The target was a NUDIX hydrolase from Clostridia.

Target sequence: MEYIDLYGADRQPLGQTILRGQPLPPDTYRLVVHVCLFNTQGEMLIQQRHTHKSIFPDLWDLSAGGQVSHGETSSVAAMRETAEELGLHLPIADMRPKLTIHFEDGFDDIYLLSTDITINDLRLQQEEVHAVRFADENTILQMIQEGRFIPYHEAYIRLLFTMRTKTGSFIR

Starting minibinder sequence: SLKELVKEFIKEIEGFGDQLENMAKQLLHALENPDDEDDDYASAIKIYIRFLIEKLEELIKKGGKVPEEFKEKFKKELEK

Predicted starting complex, target first:
Amino acid sequence: MEYIDLYGADRQPLGQTILRGQPLPPDTYRLVVHVCLFNTQGEMLIQQRHTHKSIFPDLWDLSAGGQVSHGETSSVAAMRETAEELGLHLPIADMRPKLTIHFEDGFDDIYLLSTDITINDLRLQQEEVHAVRFADENTILQMIQEGRFIPYHEAYIRLLFTMRTKTGSFIR
Amino acid sequence: SLKELVKEFIKEIEGFGDQLENMAKQLLHALENPDDEDDDYASAIKIYIRFLIEKLEELIKKGGKVPEEFKEKFKKELEK
Repeated sequence: MEYIDLYGADRQPLGQTILRGQPLPPDTYRLVVHVCLFNTQGEMLIQQRHTHKSIFPDLWDLSAGGQVSHGETSSVAAMRETAEELGLHLPIADMRPKLTIHFEDGFDDIYLLSTDITINDLRLQQEEVHAVRFADENTILQMIQEGRFIPYHEAYIRLLFTMRTKTGSFIR
Repeated sequence: SLKELVKEFIKEIEGFGDQLENMAKQLLHALENPDDEDDDYASAIKIYIRFLIEKLEELIKKGGKVPEEFKEKFKKELEK
């Protein structure tokens, strides 16, 4: 039984919790995290969802992600999900997300990291992750068009790759 | 029902072997295996439906042989 914290539209904690998976009360929001890991060649580590998942089985997704649990901050959840799903222990807890995308049920915090990793550095969570690989931007966009990747907006994928090495919204 | 609509749609596109068929089968799988504990389940169902509609519109514009009547049927399901 896992619980999550509820947030208002201004992202202030409401002091309320609910059981994970339950419908959110009106005007309440949850936190979700995604992690995008890039190698030194600028390719993203992508993961394939397990075949037994009820939604998006076998589709490819970003490097790691999940819901923020009760009592966690966003960055701690991002570090935990990366460690659980990929076996990677990265210093995400001290970071701010590069992006936050609002969705109907909450806030999706996006962490971008460039690191010197290889497939051999990984220890996959067998129940959640079927396979991993590195892919460049064009490969991911092609997989989306083929229905093999979670159907993120193409502009969003391009933004993730652009921002992997940048801070802020304008050229410095 | 949405499940029966999707089953009929899959029959009409059988053999396409493309992303439309794949996503339709994934939607059917999700409908046959509901998961009350998956935070994204209801949202994912809508994403699947929107994808099918968008792909049908694309194929219709290209003059493809597709079962056009399903576009409006899926749109009605999305409104529910």

Every structure and outcome here reflects a computed view of the interface, not a laboratory measurement.

In the first round, binding after H29→L was predicted to be reduced. H29, on the binder's second helix, had hydrogen-bonded to the backbone of target K53 and rested against target S54. With leucine, the binder could not be placed reliably on the target. Leucine's side chain cannot make that hydrogen bond, which may have contributed. The starting design remained the reference, the best design so far.

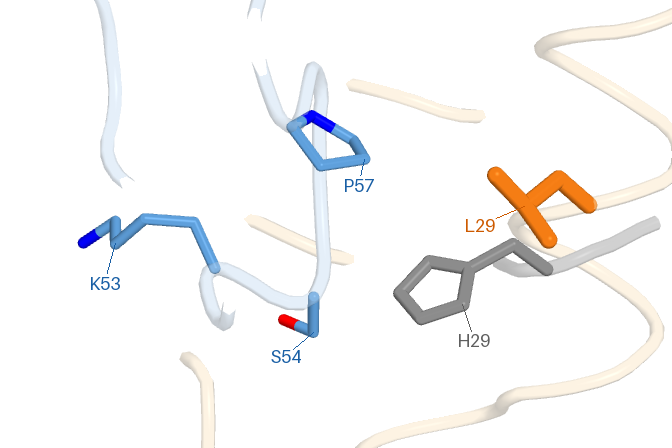
H29→L beside target K53, S54 and P57, with the old side chain in gray, the new one in orange and target residues in blue. Only one of the repeated predictions is pictured each time, with dashes for its possible hydrogen bonds; some don't hold up in repeat predictions, and the text doesn't count them.

For the V6→A variant, binding was expected to be on par with the reference's. Neither side chain made lasting contact with the target from this position on the first helix, which probably explains the tolerance. Binder H29 stopped touching target S54 without evident cost. The replacement was not kept.

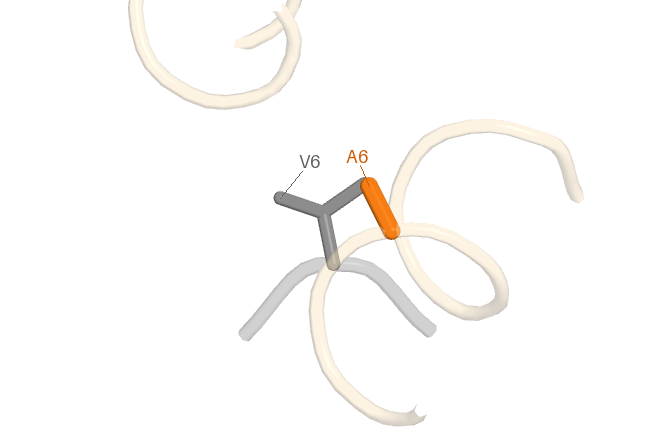
V6→A, with no target residue near enough to be drawn.

A44→V yielded a looser binder in the prediction. On the third helix, A44 had sat against I55 and F56 in a target loop, and the valine variant had no dependable bound arrangement. Valine is also hydrophobic, so the likely difficulty was fitting a branched side chain where a single methyl group had been. Alanine stayed.

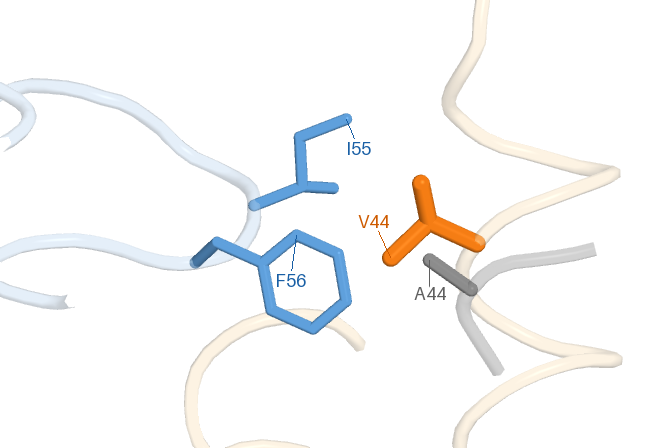
A44→V next to target I55 and F56.

Following D39→N, the target was predicted to be bound better than by the reference. D39, on the third helix, had formed salt bridges with target R20 and R30 and hydrogen bonds to target Q67 and the G21 backbone. Asparagine gave up the salt bridges and the Q67 bond, but bonded to the backbones of both target G21 and Q22 and lay against G21 and R30. An amide can donate as well as accept hydrogen bonds, which may suit this loop better than a charge does. Binder D35 also gained a hydrogen bond to target S54. This variant became the reference.

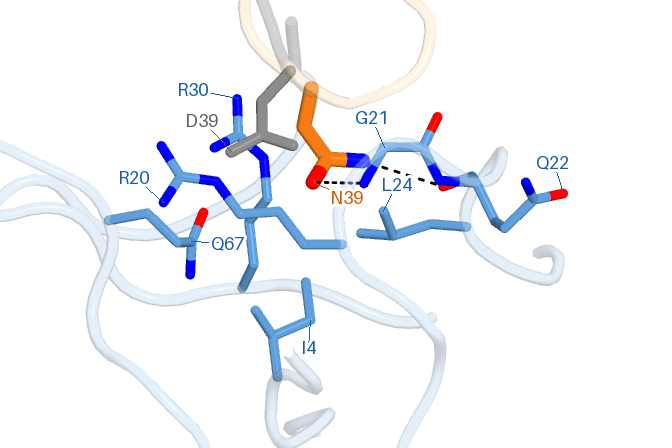
D39→N among target residues including R20, G21, Q22, R30 and Q67.

Modelled binding fell after A44→E, and no reliable complex emerged. The replacement put a long, charged side chain where alanine had met the hydrophobic target residues I55 and F56. Together with the valine result, this suggested a shortage of room, perhaps compounded here by the cost of burying a charge. It was not carried forward.

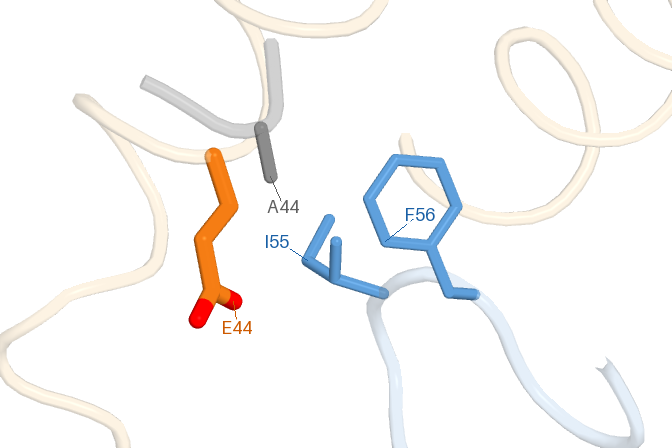
A44→E next to target I55 and F56.

With H29→S, binding was expected to be weaker than the reference's. In the reference, H29 lay against target S54 and P57, whereas serine made no lasting contact. The binder shifted: its Q19 lost hold of target Q145 and E146, and its Q26 no longer leaned on target P57. New contacts from binder N22 to target G147 and from binder D38 to target S54 did not compensate. Since leucine had also fared worse, histidine's combination of reach and polarity seemed to matter, and it was retained.

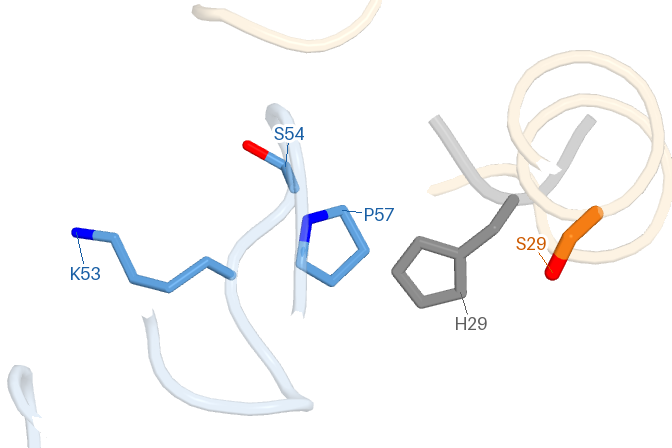
H29→S beside target K53, S54 and P57.

M23→L gave a binder predicted to hold the target more loosely. M23 had reached from the second helix to target L59 and G147, and with leucine the binder's placement became uncertain. A flexible, unbranched methionine may fit a space that a branched side chain of similar size cannot. The reference was unchanged.

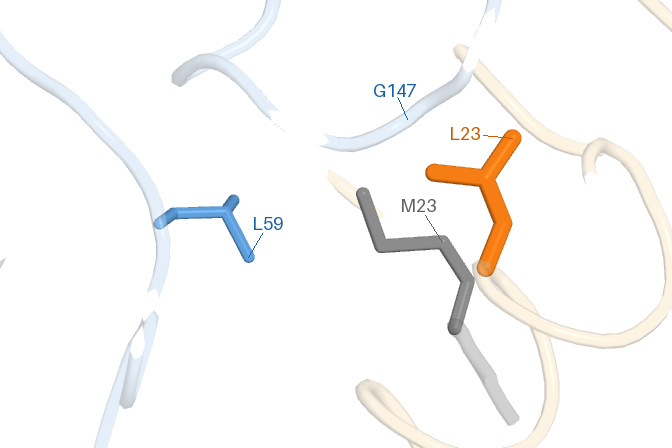
M23→L near target L59 and G147.

Following N22→Q, the target was expected to be bound about as well as by the reference. On the binder's second helix, asparagine had only grazed target G147. The longer glutamine settled against it and hydrogen-bonded to its backbone, while binder Q19 lost contact with target E146. The gain and loss may have offset each other, and the replacement was set aside.

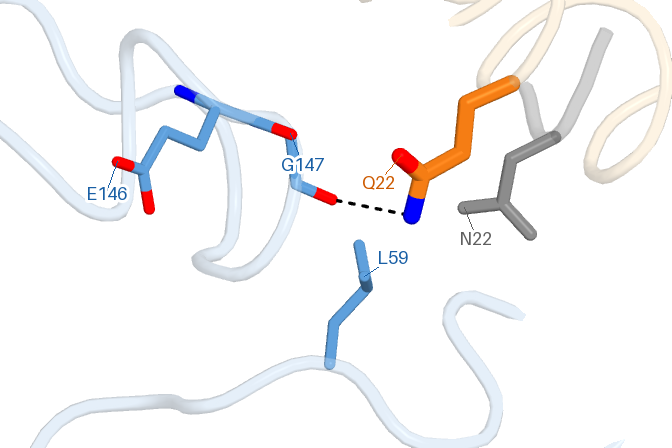
N22→Q near target L59, E146 and G147.

Predicted binding was essentially unchanged after Q19→L. Also on the second helix, Q19 had hydrogen-bonded to the backbone of target Q145 and lain against Q145 and E146. Leucine merely brushed that stretch, and binder D35 lost its bond to target S54. These contacts therefore appeared dispensable, but with nothing gained, glutamine stayed.

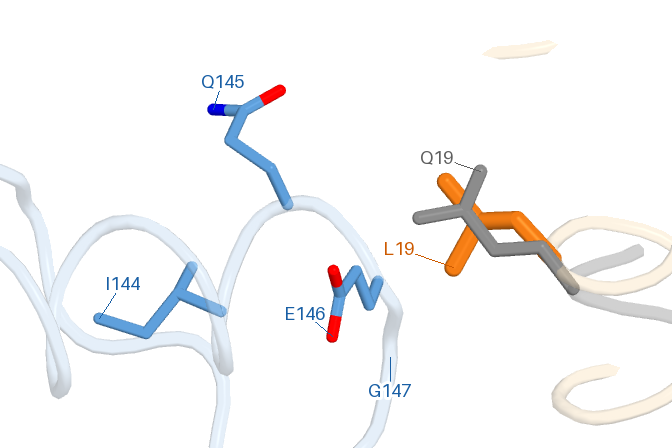
Q19→L beside target I144, Q145, E146 and G147.

For the K46→R variant, computed binding was level with the reference's. K46, on the third helix, had formed a salt bridge with target E104, which arginine scarcely touched. Either the bridge contributed little or a positive charge nearby was enough; the contacts did not settle which. Lysine was kept.

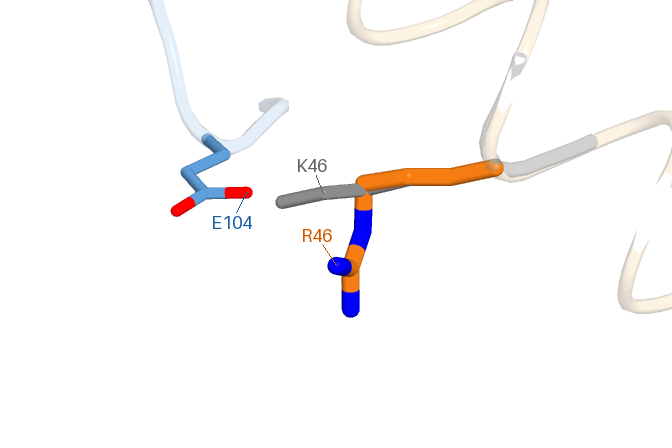
K46→R near target E104.

D40→Y produced a looser binder as modelled. D40, near the start of the third helix, had formed a salt bridge with target R30, and the tyrosine variant could not be positioned with confidence. Lost charge and added aromatic bulk were both plausible causes, which this round could not separate. The replacement was dropped.

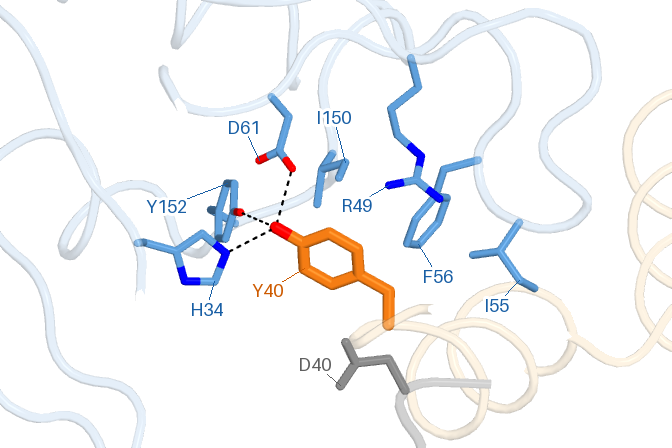
D40→Y with target residues including H34, R49, I55, F56 and Y152.

After E37→Q, the target was predicted to be held about as well as before. This binder loop residue hydrogen-bonded to target R20 through its own backbone in both versions, so the side chain probably mattered little. The hydrogen bond to target S54 passed from binder D35 to the backbone of binder N33. The reference stood.

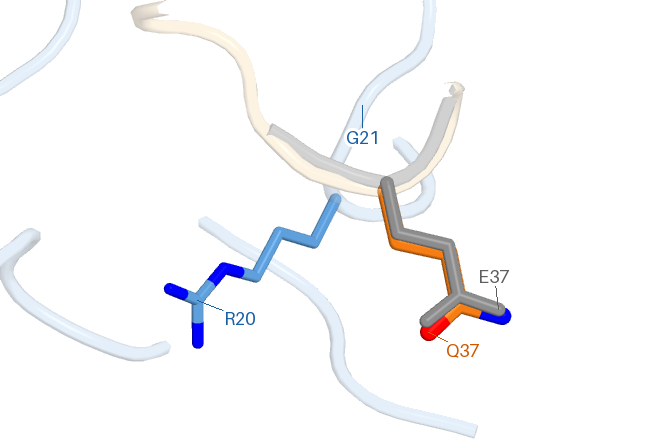
E37→Q beside target R20 and G21.

Binding after D18→P was predicted to improve. Aspartate at this second-helix position had made no stable contact, whereas proline rested against target E146. Elsewhere, binder Q26 gained a hydrogen bond to the target F56 backbone, binder S43 one to target D105, and binder R50 a salt bridge with target E104. Binder Q19 lost its bond to target Q145 and its contact with E146. Proline may have helped through its own packing, by removing a negative charge near target E146, or by stiffening the beginning of the helix. The new reference carried both D39→N and D18→P.

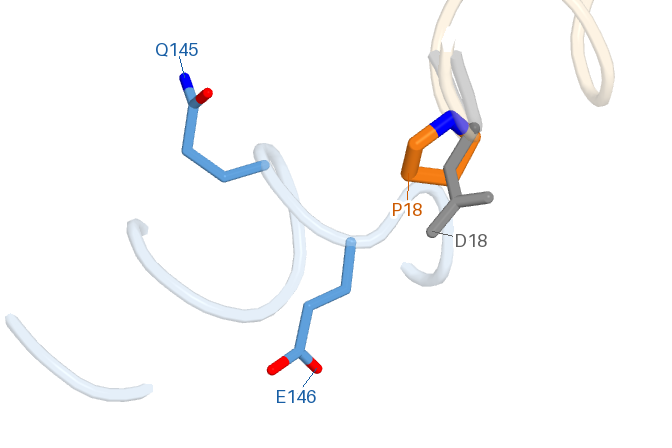
D18→P near target Q145 and E146, with the old binder laid onto the new pose.

For the Y48→L variant, binding was expected to be stronger than the reference's. Y48, on the third helix, had lain against target F56 and hydrogen-bonded to its backbone. Leucine kept the nonpolar contact and lost the bond, so the contacts alone did not explain the gain. The smaller side chain may have fitted more comfortably, with no hydroxyl to bury. The replacement joined the reference.

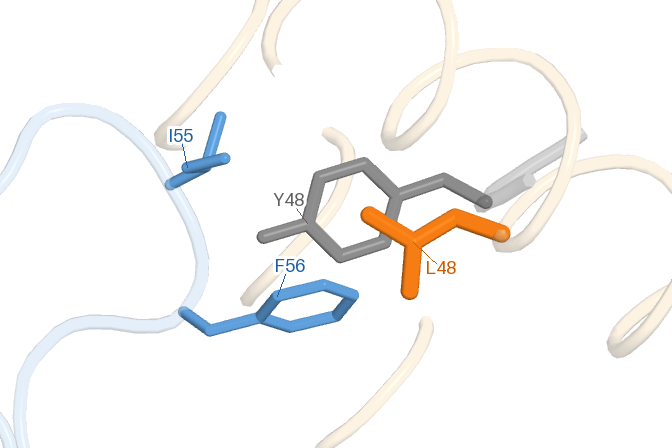
Y48→L next to target I55 and F56.

D40→E, applied to this reference, loosened predicted binding. The salt bridge to target R30 disappeared, and glutamate only skimmed target R20, I55 and Q67. Packing was also lost between binder D35 and target S54, and between binder N39 and target R30. Charge alone was thus insufficient. As tyrosine had also done worse, the site seemed to need a carboxylate at aspartate's shorter reach, and D40 stayed.

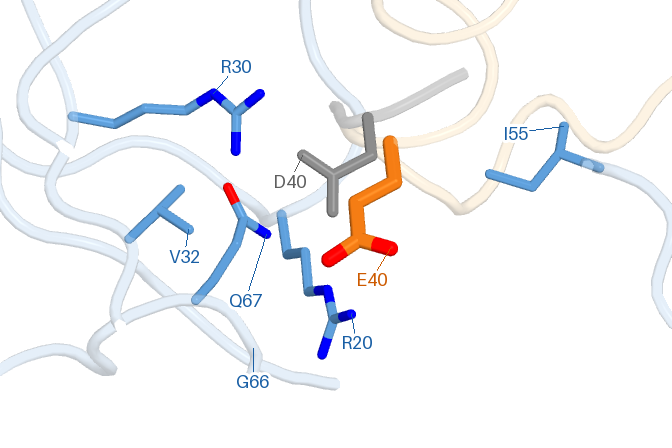
D40→E among target residues including R20, R30, I55 and Q67.

Following L48→A, the target was predicted to be bound far worse than by the reference. Alanine lost leucine's contact with target F56, and binder M23 turned to F56 while leaving target L59 and G147. Shortening the side chain probably opened a gap that methionine could cover only by abandoning its own partners. Leucine was retained, having fared better than both a larger and a smaller residue.

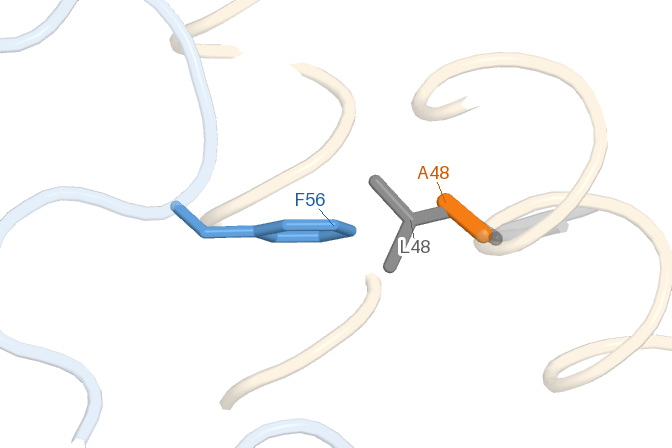
L48→A next to target F56.

Computed binding stayed about the same after D35→N. In the binder's loop, D35 had both touched and hydrogen-bonded to target S54. Asparagine preserved the bond, while binder H29 and N33 took up the packing against S54. The negative charge appeared unnecessary, but the replacement offered no advantage and was not adopted.

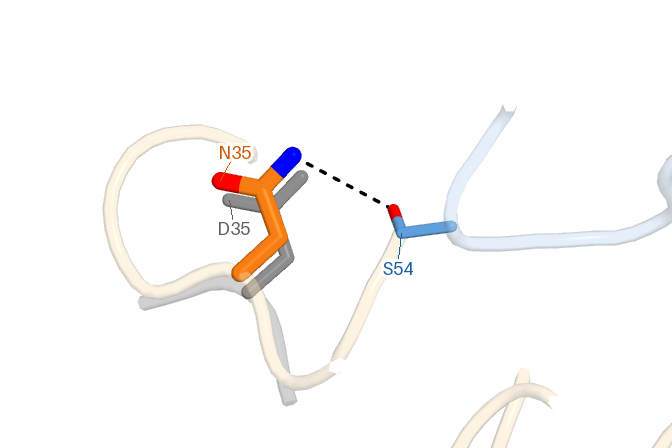
D35→N beside target S54.

The best design overall carried D18→P, D39→N and Y48→L. It was predicted to bind far better than the starting design, and its interface was modelled with confidence.

Final sequence: SLKELVKEFIKEIEGFGPQLENMAKQLLHALENPDDEDNDYASAIKILIRFLIEKLEELIKKGGKVPEEFKEKFKKELEK

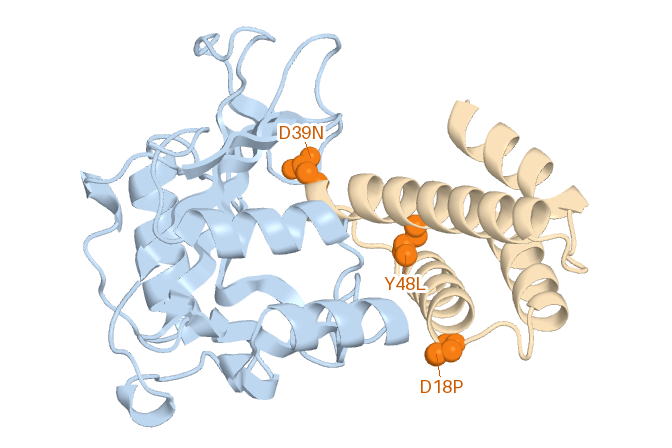
The whole final complex, with the target in pale blue, the binder in pale orange and the side chains from D18→P, D39→N and Y48→L as orange spheres.

Taken together, the predictions favored a closely fitted nonpolar surface against target I55, F56 and L59. On the binder, that meant a small alanine at 44, a medium-sized leucine at 48 and a flexible methionine at 23. Binder Y41 against target I55, F51 against target P151 and Q26 bonded to the target F56 and P57 backbones completed this region, although those positions were never varied.

Around that core, the predictions favored histidine at binder position 29 facing the target's K53 to P57 loop, a neutral amide at 39 for the target G21 and Q22 backbones, a short acid at 40 for target R30, and proline at 18 beside target E146. Binder positions 6, 19, 22, 35, 37 and 46 each tolerated the one replacement tried, without benefit. The changes to avoid, as predicted, were added bulk or charge at 44, leucine at 23, leucine or serine at 29, a longer or aromatic side chain at 40 and, above all, a side chain at 48 too short to reach target F56.